The target is a bacterial DUF4440 domain-containing protein, or possibly one domain of it.

Target sequence: MSNDEQAIRTLIDTWMSASRRGDTAVVLDLMTDDVVFMTPGRPPFGKVAFAAMSAQMQNVQMEGTAEIEELQVAGDWAFVRNHLNITIRPPGEAAPVHYAGYTLTILRKDASGRWRLSRDANLVAPKV

Starting nanobody, numbered sequentially rather than by an antibody scheme: QVQLVESGGGLVQPGGSLRLSCVASGFFTNLAIDNWFRQAPGKEREFVAGVRGGTGKTYYADSVKGRFTVSRDDAKNTVYLQMNSLKPEDTGVYYCKRIDVGLFGFLWGQGTQVTVSS

This is the structural model for those sequences.
């Protein structure tokens, strides 16, 4: 495993763990200033919108995993295809609720050698 | 800036109806779970009803099943609670809560008062 591949795997692990504990500062530091997030049914949004949404929210207790299914490094660019699984128990539900799906993530390495998430297309959806 | 604002509360006689609205402003992902809670004086906040984004599946506390209906209007980013056959026991402050699954977060609205009395 290359140093770049290991750094990207570590970035994804850090993203997931920081997200679960509500550490928004860590999550924001893992993305480029010009990041673009894409989700179905909504216009793309960037870092400012991400920060504003996160700052107004309290952390929700969720179980979540990201399994890297494909990782390719090409110089200062990389992409990752993740399979995400998220489980929560909303109030009033008898059983846990499951969300799953793929993301396609593009990453960039800056001049200091640090990788950051630059683009993210998120296809996660509710499971039956 | 993101926020949830409830409206539609008021004073109503037993057997009456009210429709509550919860307008979400700011940017949210499409993976939302919207809930209504209520809090009577001196009691803990309790779950009333909820609706899942995407599937539209609804779920209710036993005490309100058959009387209350929750729904979403995604174009208006609004969640409704239609309350029929109201009872004095339904009196309280009604709050909406949105869970954004994509952001691993939730927030509460400020609440709207519902009073059911003759």
């Amino acid at each position: 495993m290359s140093n770049d591949e290991q750094a990207i795997r570590t970035l994804i692990d850090t993203w997931m763990s920081a997200s679960r504990r509500g550490d928004t500062a860590v999550v924001l530091d893992l993305m480029t200033d010009d990041v673009v997030f894409m989700t179905p049914g909504r216009p793309p949004f960037g870092k400012v919108a991400f920060a504003a949404m996160s700052a107004q929210m309290q952390n929700v207790q969720m179980e979540g995993t990201a399994e890297i299914e494909e990782l390719q490094v090409a110089g200062d660019w990389a992409f990752v295809r993740n399979h995400l699984n998220i489980t929560i128990r909303p109030p009033g539900e008898a059983a846990p609720v499951h969300y799953a799906g793929y993301t396609l993530t593009i990453l960039r390495k800056d001049a200091s050698g640090r990788w950051r998430l630059s683009r993210d297309a998120n296809l996660v959806a509710p499971k039956v | 800036q993101v926020q949830l604002v409830e409206s539609g509360g008021g004073l109503v006689q037993p057997g009456g109806s009210l429709r509550l609205s919860c307008v979400a402003s700011g940017f949210f992902t499409n993976l939302a779970i919207d809930n209504w809670f209520r809090q009577a004086p001196g009691k803990e906040r309790e779950f009333v009803a909820g609706v899942r984004g995407g599937t539209g599946k609804t779920y209710y506390a036993d005490s309100v099943k058959g009387r209350f209906t929750v729904s979403r209007d995604d174009a208006k980013n609004t969640v409704y609670l239609q309350m029929n056959s109201l009872k004095p026991e339904d009196t309280g402050v009604y709050y909406c809560k949105r869970i954004d699954v994509g952001l691993f977060g939730f927030l509460w609205g400020q609440g709207t008062q519902v009073t059911v009395s003759s």

All structures and effects described here come from computation, not experiment.

## K57 in CDR2

The binder's K57 has no steady contact with the target. What would you expect from the substitution K57R? Predicted binding is roughly unchanged. Arginine keeps the positive charge and finds no lasting partner either, so the starting design remains the current lead.

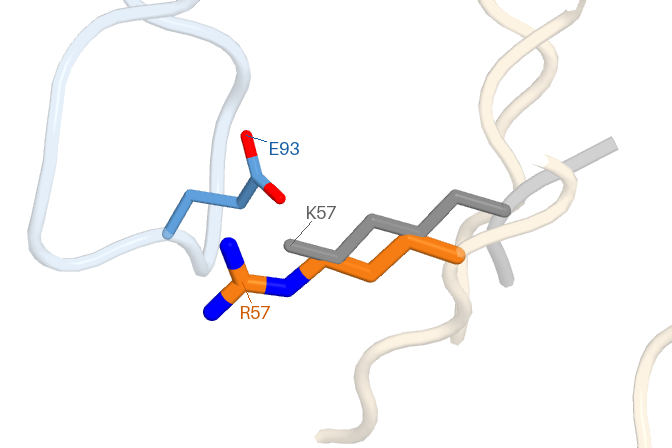
K57R near target E93, with the old side chain gray, the new one orange and the target blue. The close-ups each come from a single predicted structure, whose polar contacts are dashed; the text goes by what most predictions agree on, which may be fewer bonds.

## N30 in CDR1

The binder's N30 hydrogen-bonds to the backbone of target P40. If we introduce N30D, should the binder improve? No meaningful change is expected, and the lead stands. Aspartate cannot donate that bond and only grazes target P40 and G41. A new salt bridge between binder D100 and target R42 may compensate.

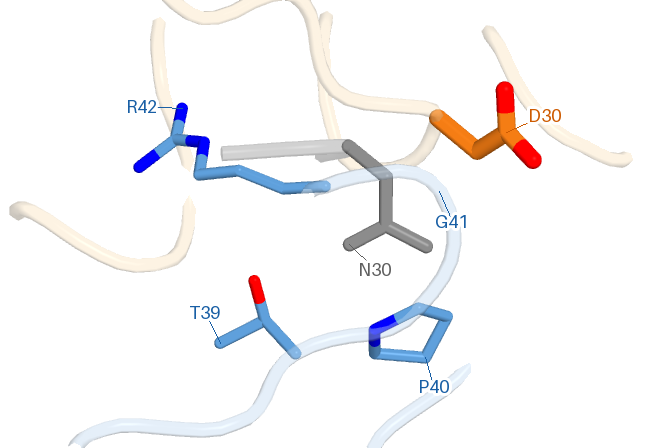
N30D with target T39, P40, G41 and R42.

## L103 in CDR3

The binder's L103 rests against target F50, M53 and M57. How would L103Y change engagement? It weakens the predicted engagement, so leucine stays. Tyrosine leaves both methionines for target F37, T39 and F45, while keeping F50, and binder F104 loses its backbone hydrogen bond to target V60. Accommodating a polar hydroxyl in this greasy patch may displace the loop.

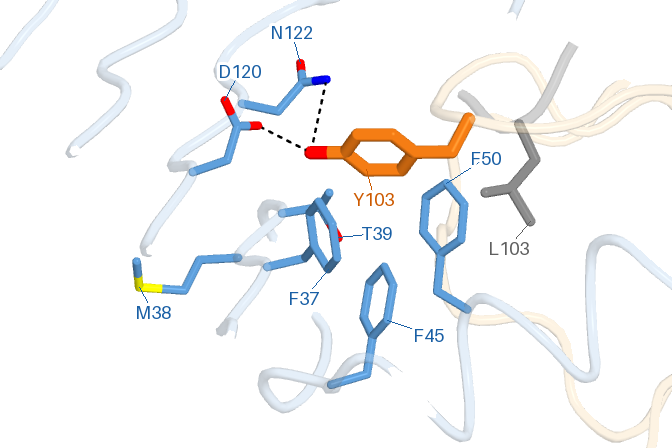
L103Y with target residues including F37, T39, F45 and F50.

## T29 in CDR1

The binder's T29 makes no lasting contact. Would one anticipate weaker predicted binding from T29Y? No, comparable binding is predicted, and we keep threonine. The ring reaches target G41 and R42, but binder F28 loses target M57 and binder L31 loses target Y99. The loop seems to trade one set of contacts for another.

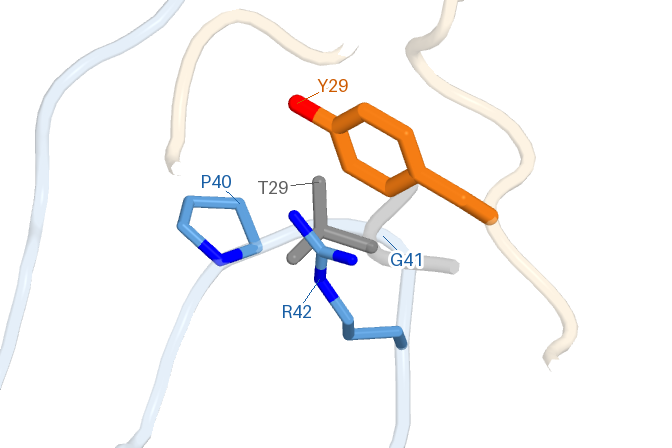
T29Y with target P40, G41 and R42, the old binder overlaid on the new pose.

## F104 in CDR3

The binder's F104 touches target S19, M62 and I86, and shares a backbone hydrogen bond with V60. Is the F104W variant expected to bind worse? No, it is predicted to bind better, and becomes the current lead. Tryptophan keeps S19, M62 and the backbone bond, gives up I86, and reaches target M16 and R20. Its broader ring probably covers more of the helix that carries them.

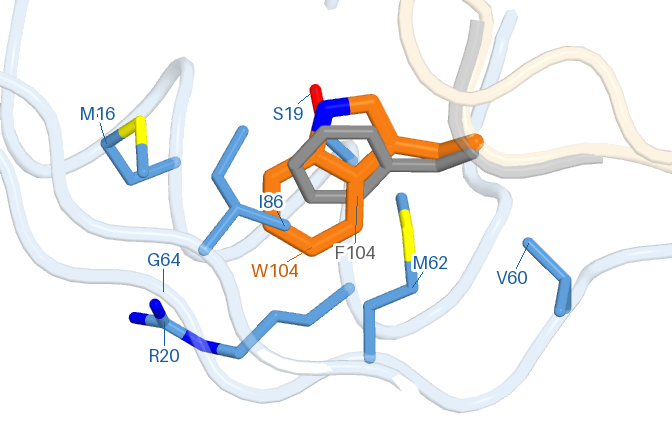
F104W with target residues including M16, S19, R20, V60 and M62.

## F106 in CDR3

The binder's F106 lies along target Q58, N59 and V60, bonded backbone to backbone with Q58. Is F106Y a gain or a loss? Seemingly neither, by prediction, so the lead is unchanged. Tyrosine preserves these contacts and adds a hydrogen bond to Q58, which may be worth little if water serves that residue equally well.

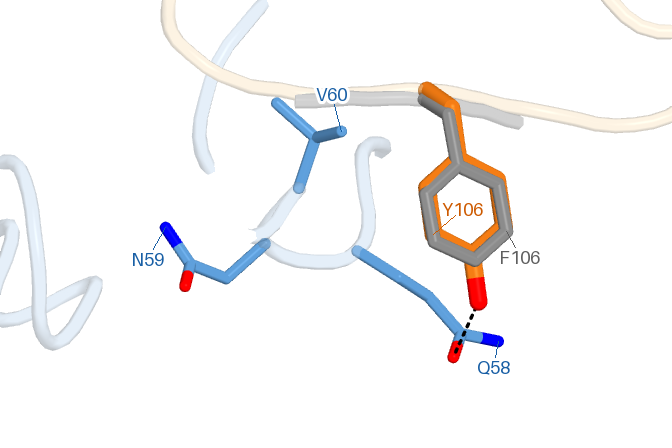
F106Y with target Q58, N59 and V60.

## T29, N30 and F106

In the current lead, T29 touches target F45, N30 touches T39 and P40, and F106 lines Q58 to V60. What would you expect from T29L, N30Y and F106T together? Much weaker binding is predicted, and none is kept. L29 only brushes target R42, Y30 reaches P40, A125 and P126, and T106 holds only Q58. Binder L31 and L107 also lose hydrophobic contacts. The losses may add up, but this step cannot single out one substitution.

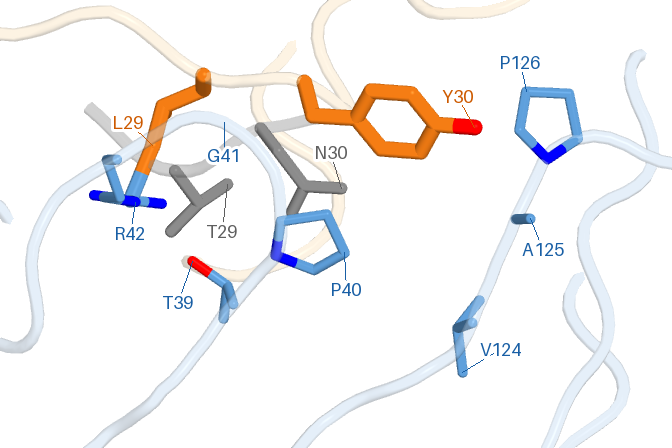
N30Y and T29L with target T39 to R42 and V124 to P126.

## Back to L103

The binder's L103 still sits on target F50, M53 and M57. Should we expect L103F to improve the binder? Yes, improvement is expected, and it joins W104 in the current lead. Phenylalanine keeps all three partners and adds target F45. It differs from tyrosine only by the hydroxyl, which suggests that this patch welcomes a ring provided it is wholly nonpolar.

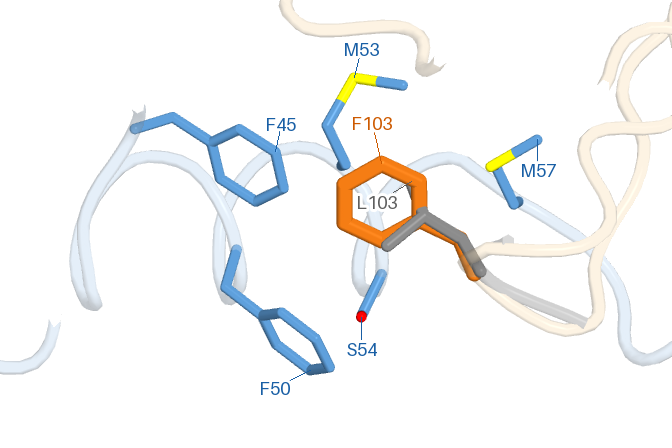
L103F with target F45, F50, M53, S54 and M57.

## L31, A32 and F106

The binder's L31 contacts target Y99 and V124, A32 grazes Y99, and F106 follows Q58 to V60. How would L31W, A32V and F106W together change engagement? The modelled engagement weakens, so all are dropped. W31 adds target T39, P40 and N122, plus a hydrogen bond to the V124 backbone. V32 still only grazes Y99, and W106 swaps packing on N59 for a bond to its backbone. These richer contacts do not explain the decline.

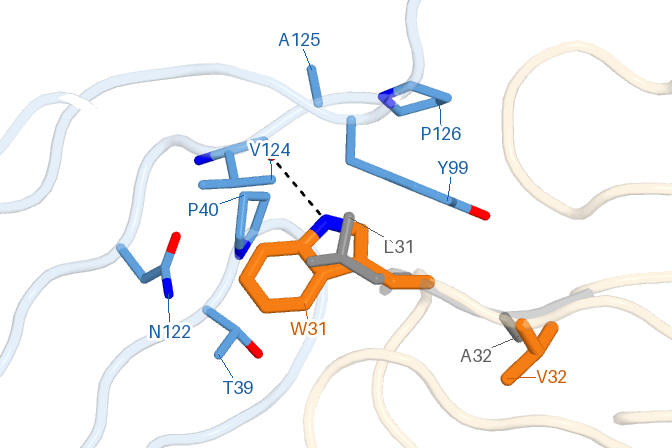
L31W and A32V with target residues including P40, Y99, N122 and V124.

## Back to F106

The binder's F106 offers target Q58 to V60 both a ring and a backbone bond. Would one anticipate weaker modelled binding from F106S? No, about the same is predicted, and the lead stands. Serine loses the packing but keeps the bond to Q58. Since tyrosine is also neutral, the backbone probably matters more here than the side chain.

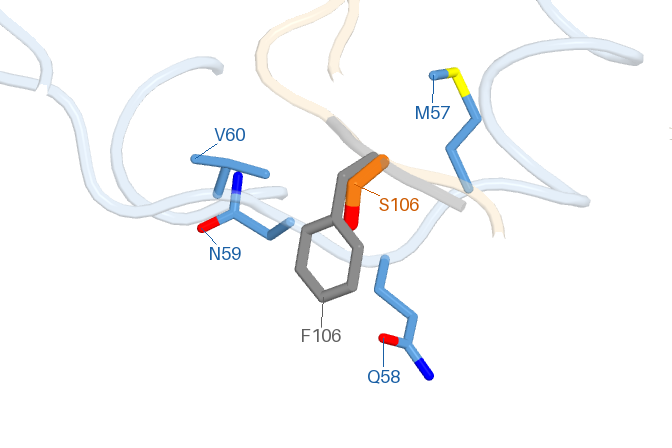
F106S with target M57, Q58, N59 and V60.

## F28 in CDR1

The binder's F28 now leans on target M53. Is the F28T variant predicted to bind worse? Yes, it is, and phenylalanine stays. Threonine leaves M53 and barely reaches target G41 and R42, while binder V2 stops packing against target A52 and Q56. The nonpolar ring may help seat this part of the binder on the target's helix.

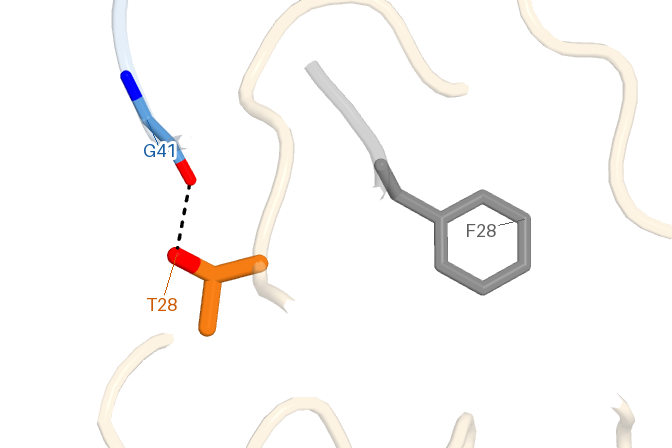
F28T with target G41, the old binder overlaid on the new pose.

## L31 in CDR1

The binder's L31 nestles against target Y99 and V124. Is L31I a gain or a loss? The prediction is a wash, so leucine remains. Isoleucine, equally large and hydrophobic, keeps both partners, and the different branching appears unimportant.

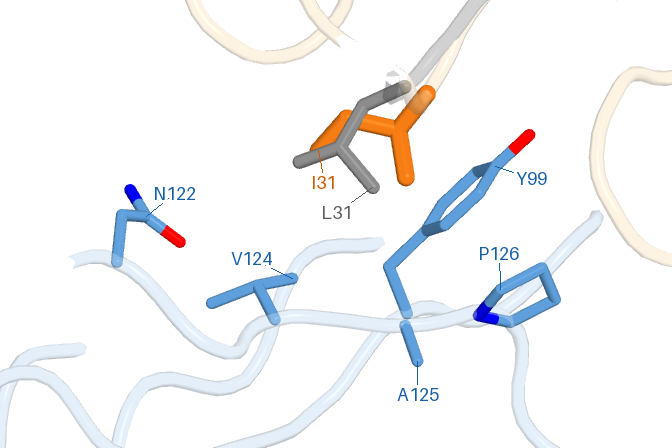
L31I with target Y99, N122, V124, A125 and P126.

## F27, N30 and I99

The binder's F27 touches target A49 and M53, N30 touches P40, and I99 touches V60 and P90. What would you expect from F27Y, N30M and I99L together? Far weaker binding is predicted, and the lead is unchanged. Y27 trades target A49 for R42, M30 merely brushes P126, and L99 trades P90 for I88. Binder F28 and V2 lose packing on the helix around M53, as with F28T. That may be the cost, though we cannot say which substitution causes it.

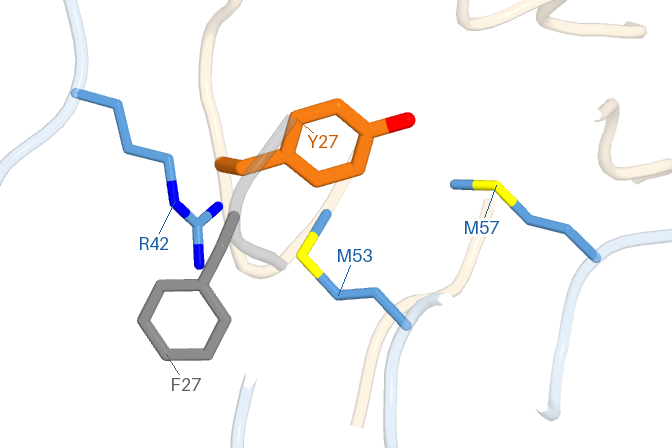
F27Y with target R42, M53 and M57, the old binder overlaid on the new pose.

## N30, K57 and G102

The binder's N30 rests on target P40, while K57 and G102 have no steady partners. If we introduce N30L, K57R and G102L, should the binder improve? Yes, stronger binding is expected, and all three enter the current lead. L30 packs against target G41 and R42, L102 reaches F45, and binder F27 and F28 regain target F45 and M57. R57 still lacks a partner and was neutral alone, so the added hydrophobic packing is the likelier cause, though neither leucine is tested separately.

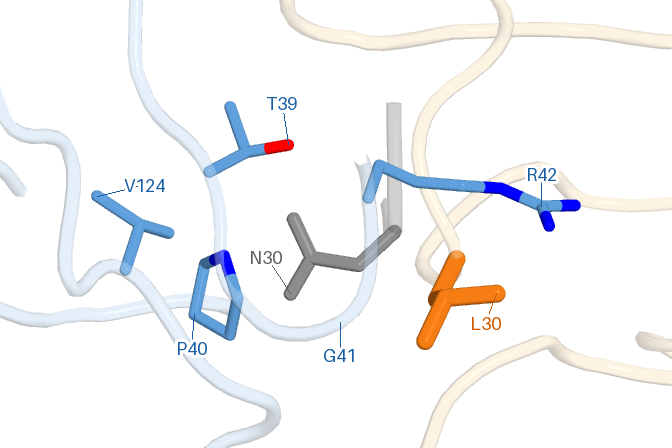
N30L with target T39 to R42 and V124.

## Y59 in CDR2

The binder's Y59 lies against target G92 and E93. How would Y59F change engagement? It leaves predicted engagement essentially unchanged, and tyrosine is retained. Phenylalanine keeps E93 and loses G92, so the hydroxyl seems to contribute little.

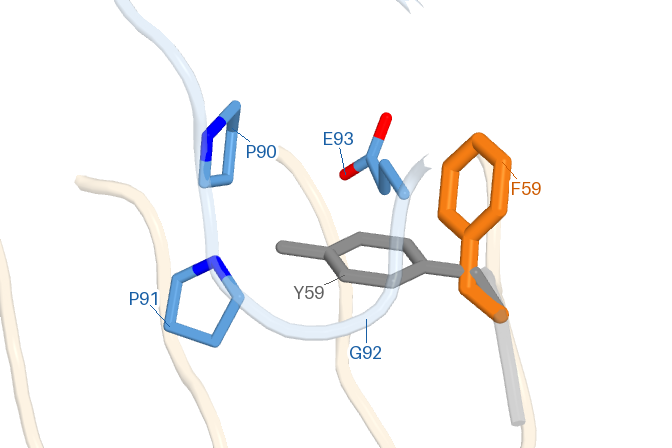
Y59F with target P90, P91, G92 and E93.

## I99 in CDR3

The binder's I99 now contacts only target V60. Would one anticipate weaker predicted binding from I99Y? No, similar binding is expected, and isoleucine stays. Tyrosine adds target P90 and P91, but binder F37 and F47 lose P91. The new ring apparently takes over a contact that the framework already supplied.

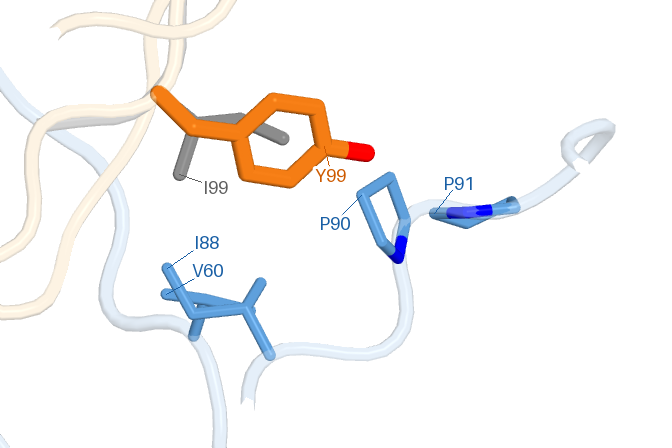
I99Y with target V60, I88, P90 and P91.

## Back to F28

The binder's F28 covers target M53 and M57, and its backbone hydrogen-bonds to R42. Is the F28Y variant expected to bind worse? Yes, the prediction is far worse, and it is discarded. Tyrosine loses both methionines and the bond, only skimming target G41 and R42. As with threonine, a hydroxyl-bearing side chain seems poorly suited to this nonpolar surface.

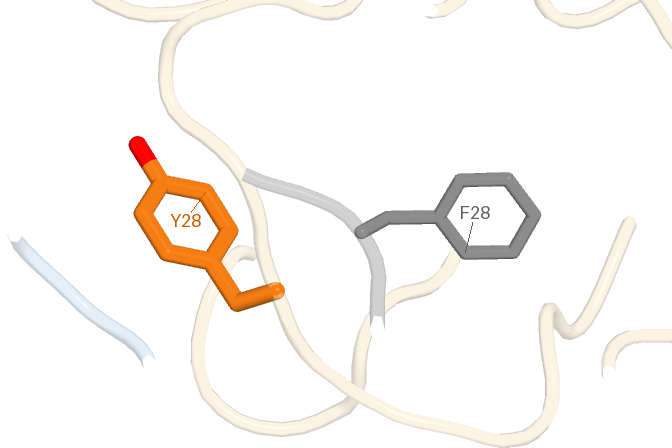
F28Y, with the old binder overlaid on the new pose and no target residue near enough to draw.

## What the target asks of a binder

The best design carries N30L, K57R, G102L, L103F and F104W. Its interface is confidently modelled, and its predicted binding is far better than at the start.

Final sequence: QVQLVESGGGLVQPGGSLRLSCVASGFFTLLAIDNWFRQAPGKEREFVAGVRGGTGRTYYADSVKGRFTVSRDDAKNTVYLQMNSLKPEDTGVYYCKRIDVLFWGFLWGQGTQVTVSS

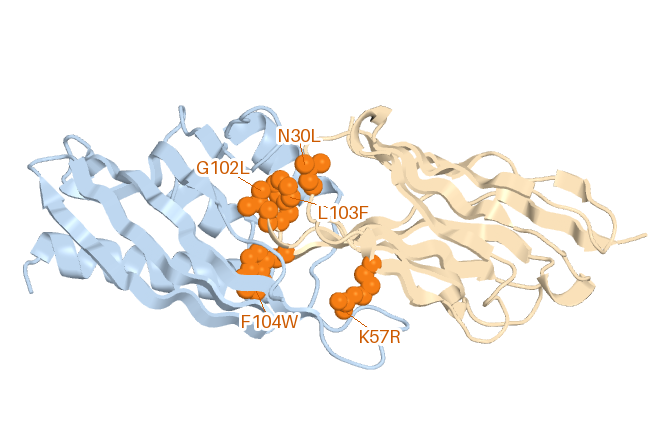
The final complex, with the target pale blue, the binder pale orange and the substituted side chains as orange spheres.

The predictions favor nonpolar cover over target F45, F50, M53 and M57, with phenylalanine at binder positions 28 and 103, supported by F27. They favor tryptophan at 104, spanning target M16, S19, R20 and M62. Leucines at 30 and 102 help as part of a combined change, and either leucine or isoleucine suits 31.

The backbone bonds from binder 104 and 106 to target V60 and Q58 look worth preserving, as does the salt bridge from binder R52 to target E93, though it is never tested. Binder positions 57, 59, 99 and 106 tolerate the single substitutions tried.

The predictions disfavor tyrosine at 28 or 103, threonine at 28, and changes that loosen CDR1's hold around target M53. Extra contacts offer little predicted benefit when they displace existing ones.